# Mutating a minibinder against DNA polymerase epsilon subunit 4

A phenylalanine sits midway along a helix of DNA polymerase epsilon subunit 4, in a hydrophobic stretch flanked by charged residues. This protein is the target of our 74-residue minibinder.

Target: MAAEVAAPESLEGSGSQEDAGPSSPPAAHPAPCPSKQARLPLSRIKALMKADPDLSLASQESVFVISKATELFIETIAKDAYLYAQQGKRKTLQRKDLDNAIDAIDEFAFLEGTLD

Starting binder: SIKKAIENMIKVFKKAAEENGEEAKKAAEKLEKLLKKAKKDDKKAKKFIKLFKKLIKLGFKEFGLDDILDDDDE

Modelled complex:
Amino acid sequence: MAAEVAAPESLEGSGSQEDAGPSSPPAAHPAPCPSKQARLPLSRIKALMKADPDLSLASQESVFVISKATELFIETIAKDAYLYAQQGKRKTLQRKDLDNAIDAIDEFAFLEGTLD
Amino acid sequence: SIKKAIENMIKVFKKAAEENGEEAKKAAEKLEKLLKKAKKDDKKAKKFIKLFKKLIKLGFKEFGLDDILDDDDE
Repeated sequence: MAAEVAAPESLEGSGSQEDAGPSSPPAAHPAPCPSKQARLPLSRIKALMKADPDLSLASQESVFVISKATELFIETIAKDAYLYAQQGKRKTLQRKDLDNAIDAIDEFAFLEGTLD
Repeated sequence: SIKKAIENMIKVFKKAAEENGEEAKKAAEKLEKLLKKAKKDDKKAKKFIKLFKKLIKLGFKEFGLDDILDDDDE
């Protein structure tokens, strides 16, 4: 066994020991990971919420929270889907990766079929 | 289940608010009250769920992910 080469192939160990602290790894994955770059169009969100006055959702604070919750949904799903793509040795997301990410999170189960 | 979906929506809103400061927390509490009230009314609950699904689709489009989700489907 040419030991030096084989030992470094232990990918599980090196990937999980990253510092969560001050190190900000440059984008080894230029996928969507912007904390503030992508913004939902609040005017479109407000219009959708005003479409039914019975729901009473049109306050600016409600629009803000719903916008942030939606962004959190998308970011979480995309990050998890990217991990599934990596497991399949792919560099690009496919529909099945997104479906897998949604299925993996019980709180997101009500979204099944939404992406059609 | 519709009631379960509303409960999950509340959890997501509170989590998003927790990471976005005090103004978001206050809004999330108001939304929580509205969603708990809607949980008792199936028609309102369905409307909230449809609204949130539309918002998710809008968000995927804004983040540039819609091309891989929707090849030929409407």

That phenylalanine is F73, and the binder's first and third helices both touch it. Every structure and outcome here comes from computation, with nothing measured at the bench.

Each design mutates the incumbent, the best binder so far, and is judged against it. Mutated residues are the binder's, and their partners are the target's.

## A27->K + A28->N + L51->I + G59->K

A27 touches E61 and V65, and L51 touches L48 and M49, while A28 and G59 make only glancing contact. Is there room for lysines?

Prediction: The modelled interface deteriorates. K59 gains contacts, but the pose shifts, I51 changes partners and K27 lands near the target's K68, where repulsion may contribute.

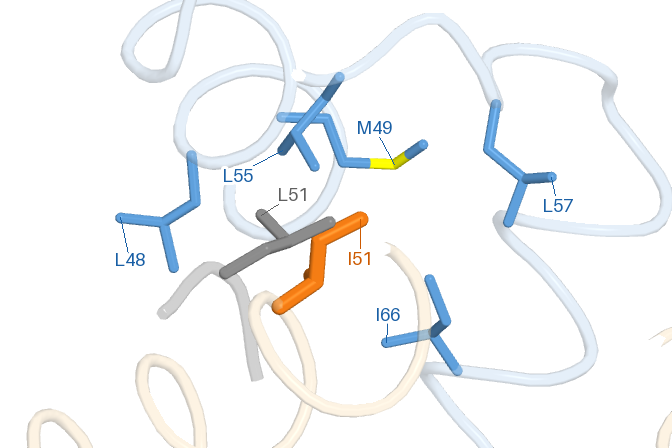
L51->I near target L48, M49, L55 and I66, with the old side chain gray, the new one orange and target residues blue. The close-ups each come from a single predicted structure, whose polar contacts are dashed; the text follows the consensus of the predictions, so the two can differ.

## A24->Y + A28->L + I68->F + E74->R

A24 rests on F64, and I68 on L93 and L98; A28 and E74 contribute little. What does extra bulk do?

Prediction: The predicted effect is neutral. Y24 adds V65 and F68 adds Q94, apparently to little benefit, while L28 and R74 find no lasting partner.

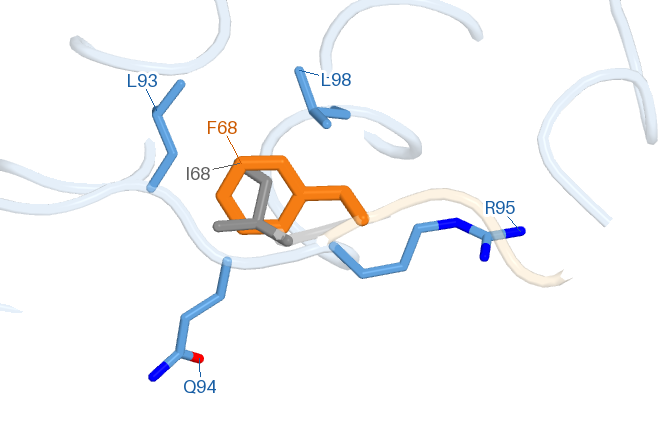
I68->F beside target L93, Q94 and L98.

## K15->R + L31->I + K53->R + L58->F

K15 touches L72, L31 touches V65 and I66, and K53 meets T114. L58 only grazes P41, R44 and I45. How do these conservative swaps fare?

Prediction: The modelled interface improves, making this the incumbent. In a shifted pose, F58 lies against P41, R44, I45 and L48, plausibly filling space leucine left open. R15 forms salt bridges with D80 and E107, and R53 hydrogen-bonds to the F110 backbone. No single mutation can take the credit.

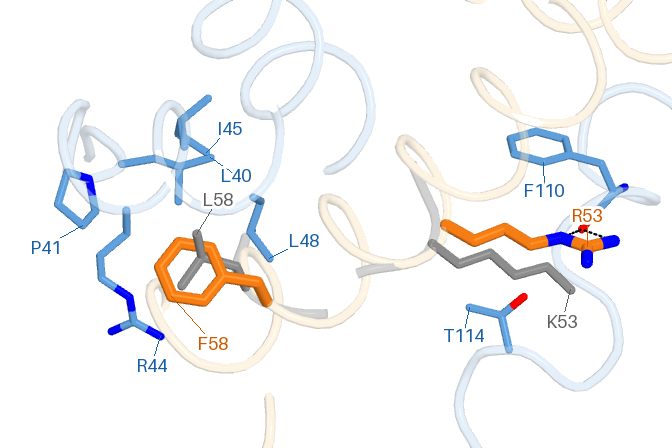
L58->F and K53->R with target P41, R44, I45, L48, F110 and T114.

## A5->I + E23->F + F60->G

A5 brushes F110, E23 pairs with K68, and F60 covers I74, I77 and L98. Can hydrophobic bulk move elsewhere?

Prediction: The predicted effect is negative. I5 reaches F110, but the K68 salt bridge disappears. Glycine probably leaves the I74 patch uncovered and may also loosen the helix.

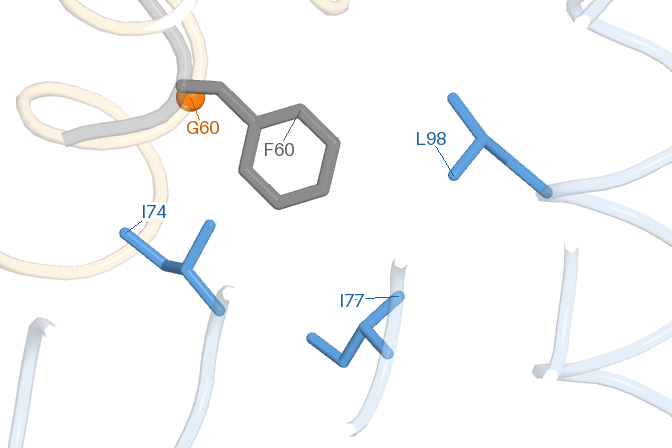
F60->G opposite target I74, I77 and L98.

## V12->A + E23->K + L55->F

V12 nestles among F73, T76, E107 and F108, E23 pairs with K68, and binder L55 touches I45 and L48. What happens when their sizes and charge change?

Prediction: The modelled interface deteriorates. F55 adds M49 and I66, but the pose moves, A12 keeps only F73 and K23 has no partner. The losses seem to outweigh the gain.

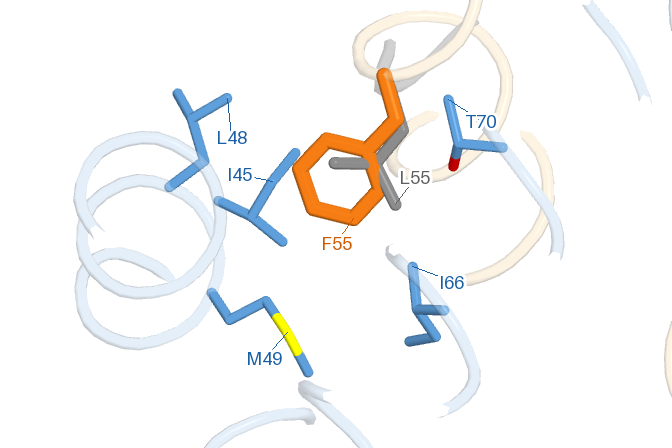
L55->F among target I45, L48, M49 and I66.

## A16->Y + I56->L + F60->M

A16 touches L72, I56 meets F73, I74 and L111, and F60 covers the I74 patch. Are other hydrophobic shapes interchangeable here?

Prediction: The effect is predicted to be negative, although Y16 and L56 add partners. M60 trades L98 for L115, and binder R15 loses D80. The contacts leave the cause unclear.

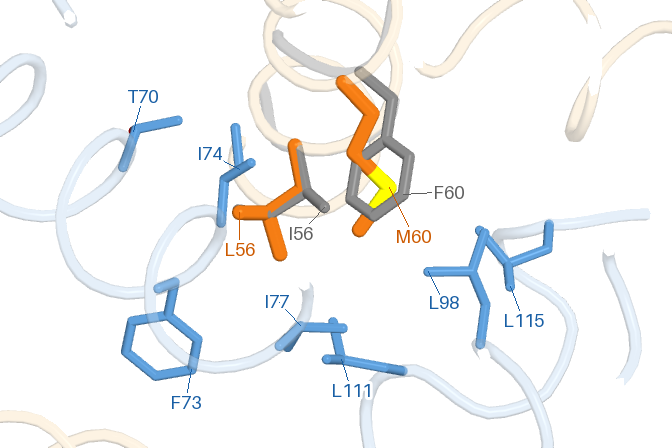
I56->L and F60->M with target F73, I74, I77 and L98.

## V12->R + E19->T + K47->N + R53->F

V12 sits against F73, E19 skims K79, K47 bridges to D52 and D54, and R53 bonds to the F110 backbone. Can the charges be redistributed?

Prediction: The modelled interface deteriorates sharply. R12 pairs with E107, but N47 loses both salt bridges and F53 cannot donate a side-chain hydrogen bond. Crowding a charge against F73 may cost as well.

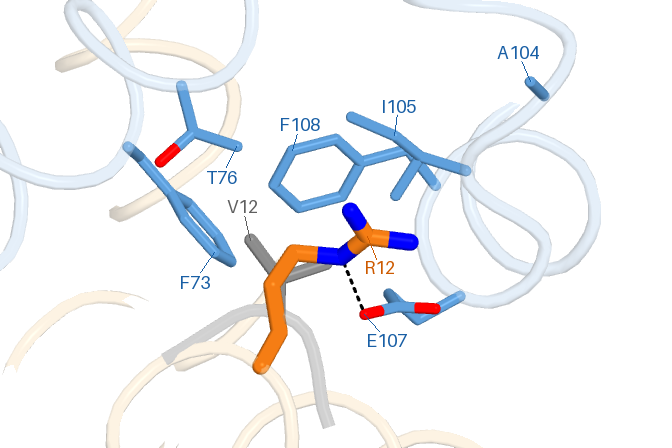
V12->R near target F73, I105 and E107.

## N8->R + F13->M + R15->Y

N8 bonds to the D106 backbone, F13 touches A69 and F73, and R15 pairs with D80 and E107. How sensitive is the binder's first helix?

Prediction: The predicted effect is about nil. The pose adjusts, with R8 on F73, M13 on V65 and A69, and Y15 on L72. New contacts may offset the lost salt bridges.

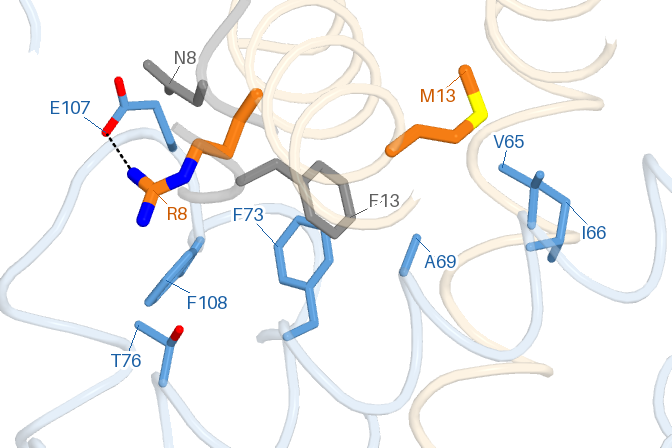
N8->R and F13->M with target V65, A69, F73 and E107.

## A5->S + A27->P + L65->Q

A27 touches K68, while A5 and L65 just brush F110 and I74. What does a helical proline do?

Prediction: The modelled interface holds steady. P27 keeps K68, perhaps tolerated because it lies early in its helix, and the other two had little contact to lose.

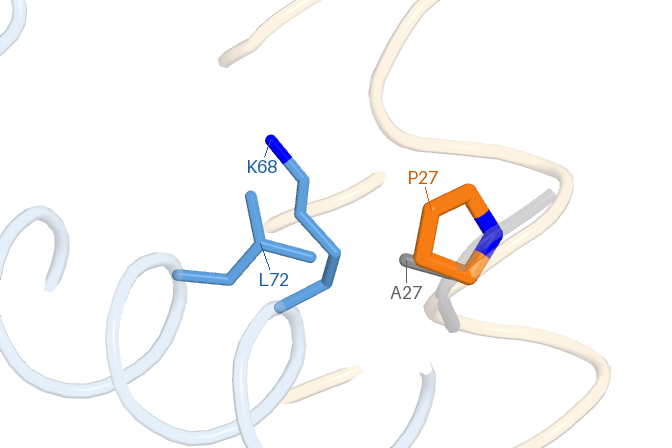
A27->P beside target K68 and L72.

## V12->I

V12 contacts F73, T76, E107 and F108. Does one more carbon matter?

Prediction: The predicted effect is negligible. I12 keeps all but T76, suggesting that either branched side chain fits.

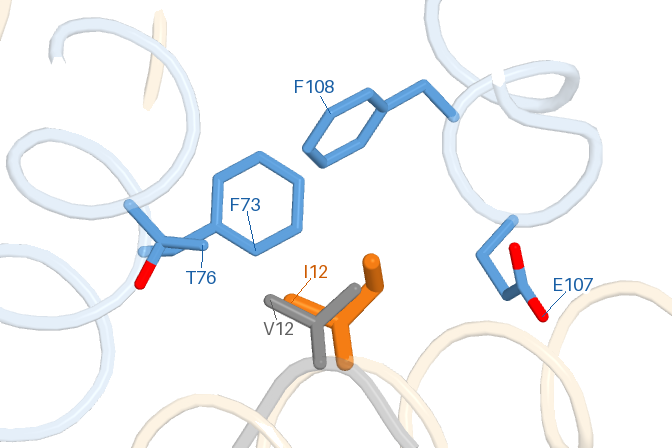
V12->I among target F73, T76, E107 and F108.

## N8->V + I31->L + F52->W + R53->K

N8 and R53 bond to the target's backbone, I31 touches V65 and A69, and F52 spans A69, T70, F73 and F110. Is there space for tryptophan?

Prediction: Little changes in the modelled interface's standing. The pose shifts and V8 loses its hydrogen bond, but W52 makes one to T70. K53 retains the F110 bond, so lysine seems an adequate donor.

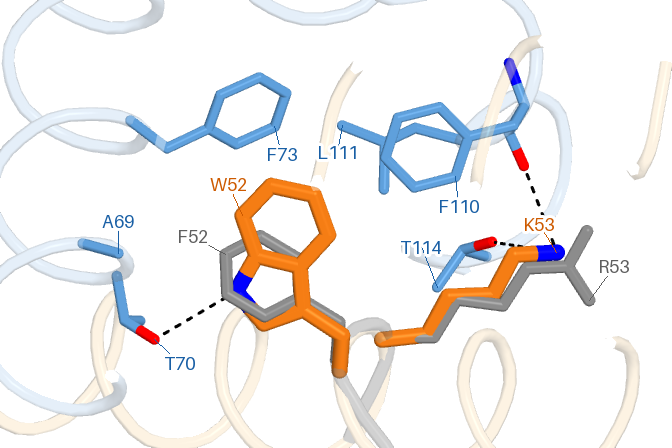
F52->W and R53->K with target T70, F73, F110 and T114.

## V12->I + K47->Y + F48->I

V12 adjoins F73, K47 pairs with D52 and D54, and F48 touches L57 and I66. Can uncharged residues serve throughout?

Prediction: The predicted effect is negative. Since V12->I alone is neutral, suspicion falls on the others: Y47 bonds to the M49 backbone but forfeits both salt bridges, and I48 scarcely reaches L57.

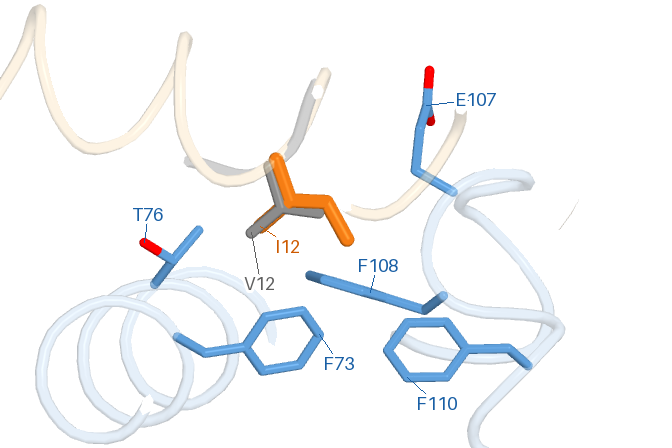
V12->I beside target F73, F108 and F110.

## D71->L + D72->V + E74->N

None of these acidic residues holds a lasting contact. Does the binder's tail matter?

Prediction: The modelled interface improves, and this becomes the incumbent. L71 meets A38, and V72 meets A78 and K79. Added hydrophobic contact may help, as may less negative charge near an acidic target.

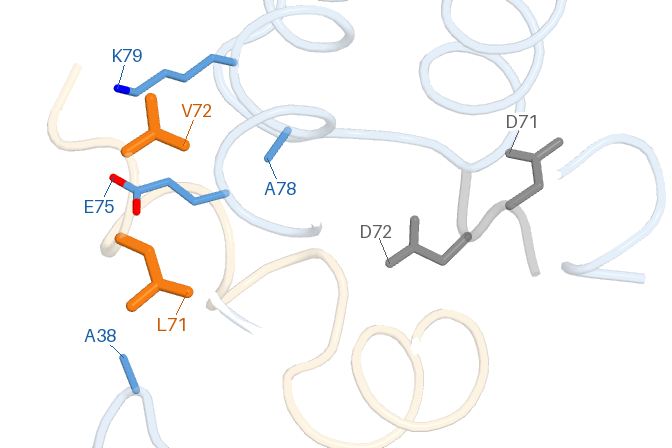
D72->V and D71->L with target A38, A78 and K79, the old binder laid onto the new pose.

## N8->R + F58->E + F60->M

N8 bonds to D106, F58 lies on P41, R44, I45 and L48, and F60 covers the I74 patch. Can salt bridges replace ring packing?

Prediction: The predicted effect is strongly negative. R8 pairs with D106 and E58 with R44, and M60 keeps its partners. But E58 abandons P41 and I45, so putting charge on this largely hydrophobic patch is a likely cost.

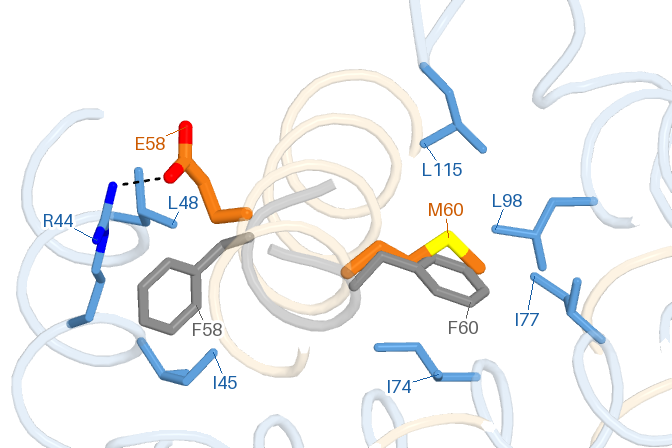
F60->M and F58->E with target R44, I45, L48, I74 and I77.

## A16->E + F48->T + K57->M

A16 touches L72, F48 touches L57, and K57 meets T114 and the D116 backbone. What if each switches polarity?

Prediction: The modelled interface deteriorates. E16 gains T76 and a salt bridge to K79, but T48 and M57 hardly reach the target, which probably cancels that benefit and more.

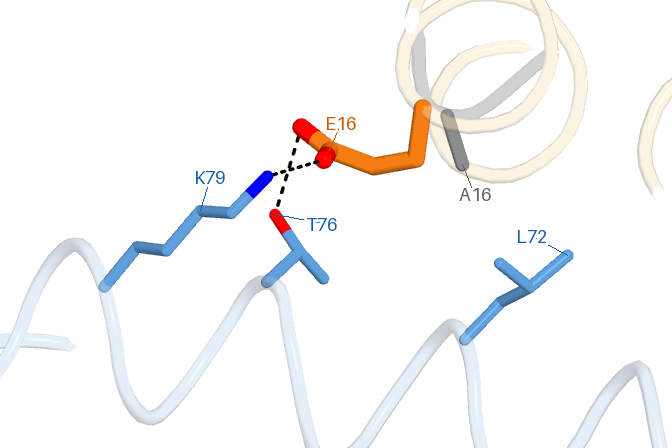
A16->E near target L72, T76 and K79.

## K44->G + R53->N + L55->K + F63->L

K44 skims D54, R53 bonds to F110 and T114, binder L55 meets I45, L48 and T70, and F63 spans A38 to L40, E71 and I74. How adaptable is the third helix?

Prediction: The effect is predicted to be severely negative, and no reliable pose emerges. Burying lysine at 55 is a plausible culprit, but there are no contacts to confirm it.

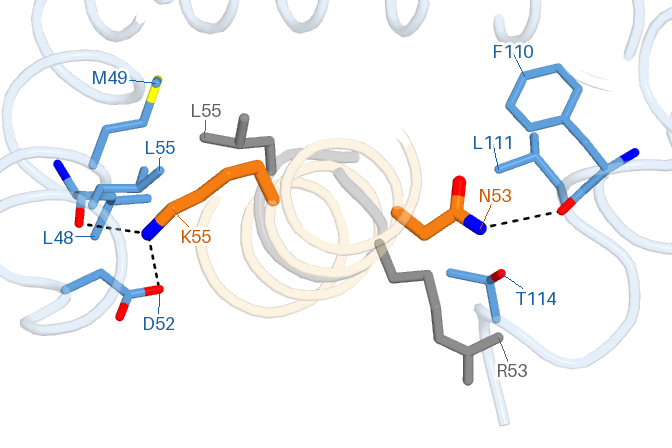
L55->K and R53->N with target L48, M49, F110 and T114.

## N20->W + R53->H + F63->Y + L69->M

N20 grazes L72 and E75, R53 bonds to F110 and T114, F63 lies along A38 to L40, and L69 touches Y82, T92 and L93. Do polar rings suit these places?

Prediction: The modelled interface deteriorates. W20 and Y63 gain hydrogen bonds and M69 keeps its partners, but H53 loses the T114 bond and binder K57 releases T114 and D116. A looser hold on the target's tail may be responsible.

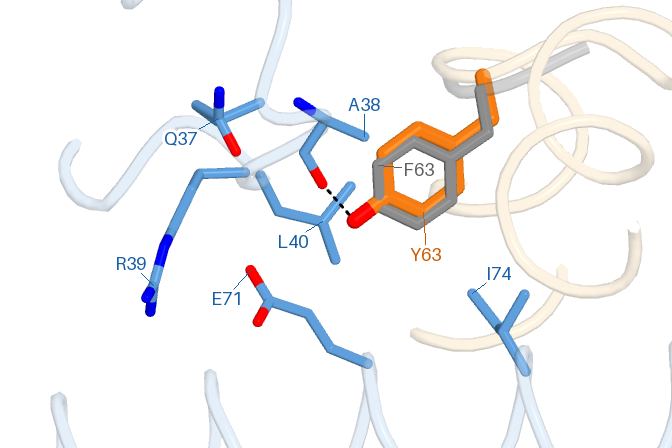
F63->Y beside target A38, R39, L40 and I74.

## F13->V

F13 rests on A69 and F73. What does a smaller side chain do?

Prediction: The predicted effect is positive, giving a new incumbent. V13 keeps only F73, yet binder M9 now reaches F73 too, and binder N20 engages L72 and E75. Removing the ring may let the helix settle better.

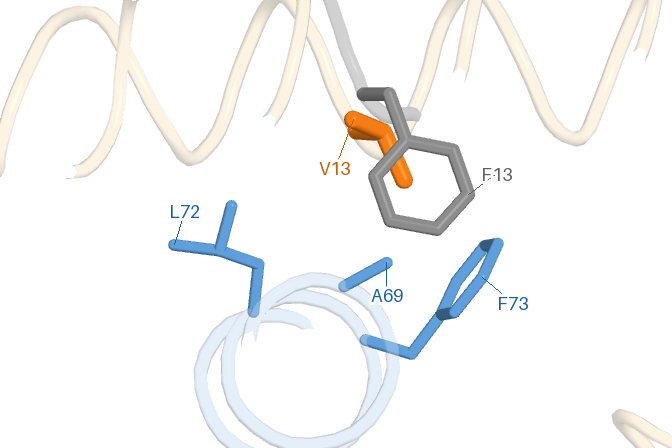
F13->V near target A69, L72 and F73.

## What this target wants

The best design carries K15->R + L31->I + K53->R + L58->F, then D71->L + D72->V + E74->N, then F13->V. Its modelled interface is confident and improves greatly on the start.

Final binder: SIKKAIENMIKVVKRAAEENGEEAKKAAEKIEKLLKKAKKDDKKAKKFIKLFRKLIKFGFKEFGLDDILDLVDN

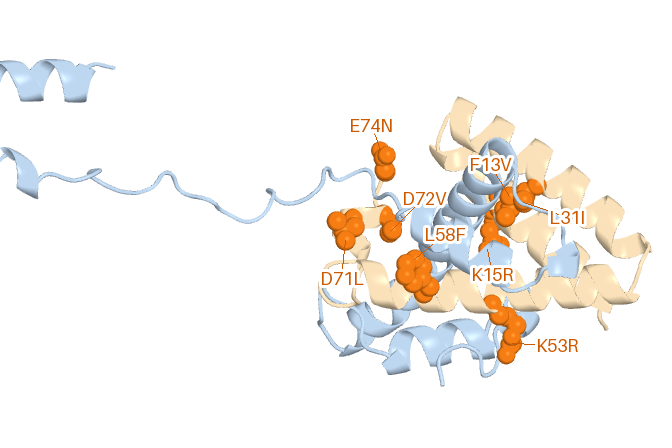
The final complex, target pale blue and binder pale orange, with side chains changed from the start as orange spheres.

The predictions favor a hydrophobic core on the binder's third helix: F58 and L55 against the target's I45 and L48, F60 and F63 around I74, F52 and I56 against F73, and F48 on L57. The first helix does well with valine or isoleucine at 12 and valine at 13, the only gain traced to a single mutation.

At the edges, they favor binder K47 beside the target's D52 and D54, arginine or lysine at 53 for the F110 backbone, K57 near D116, and a less acidic tail.

Most cautions come from combined mutations, so they are tentative. The predictions argue against charges at binder positions 12, 55 and 58, shrinking F48, replacing F60, and giving up hydrophobic packing to gain a salt bridge.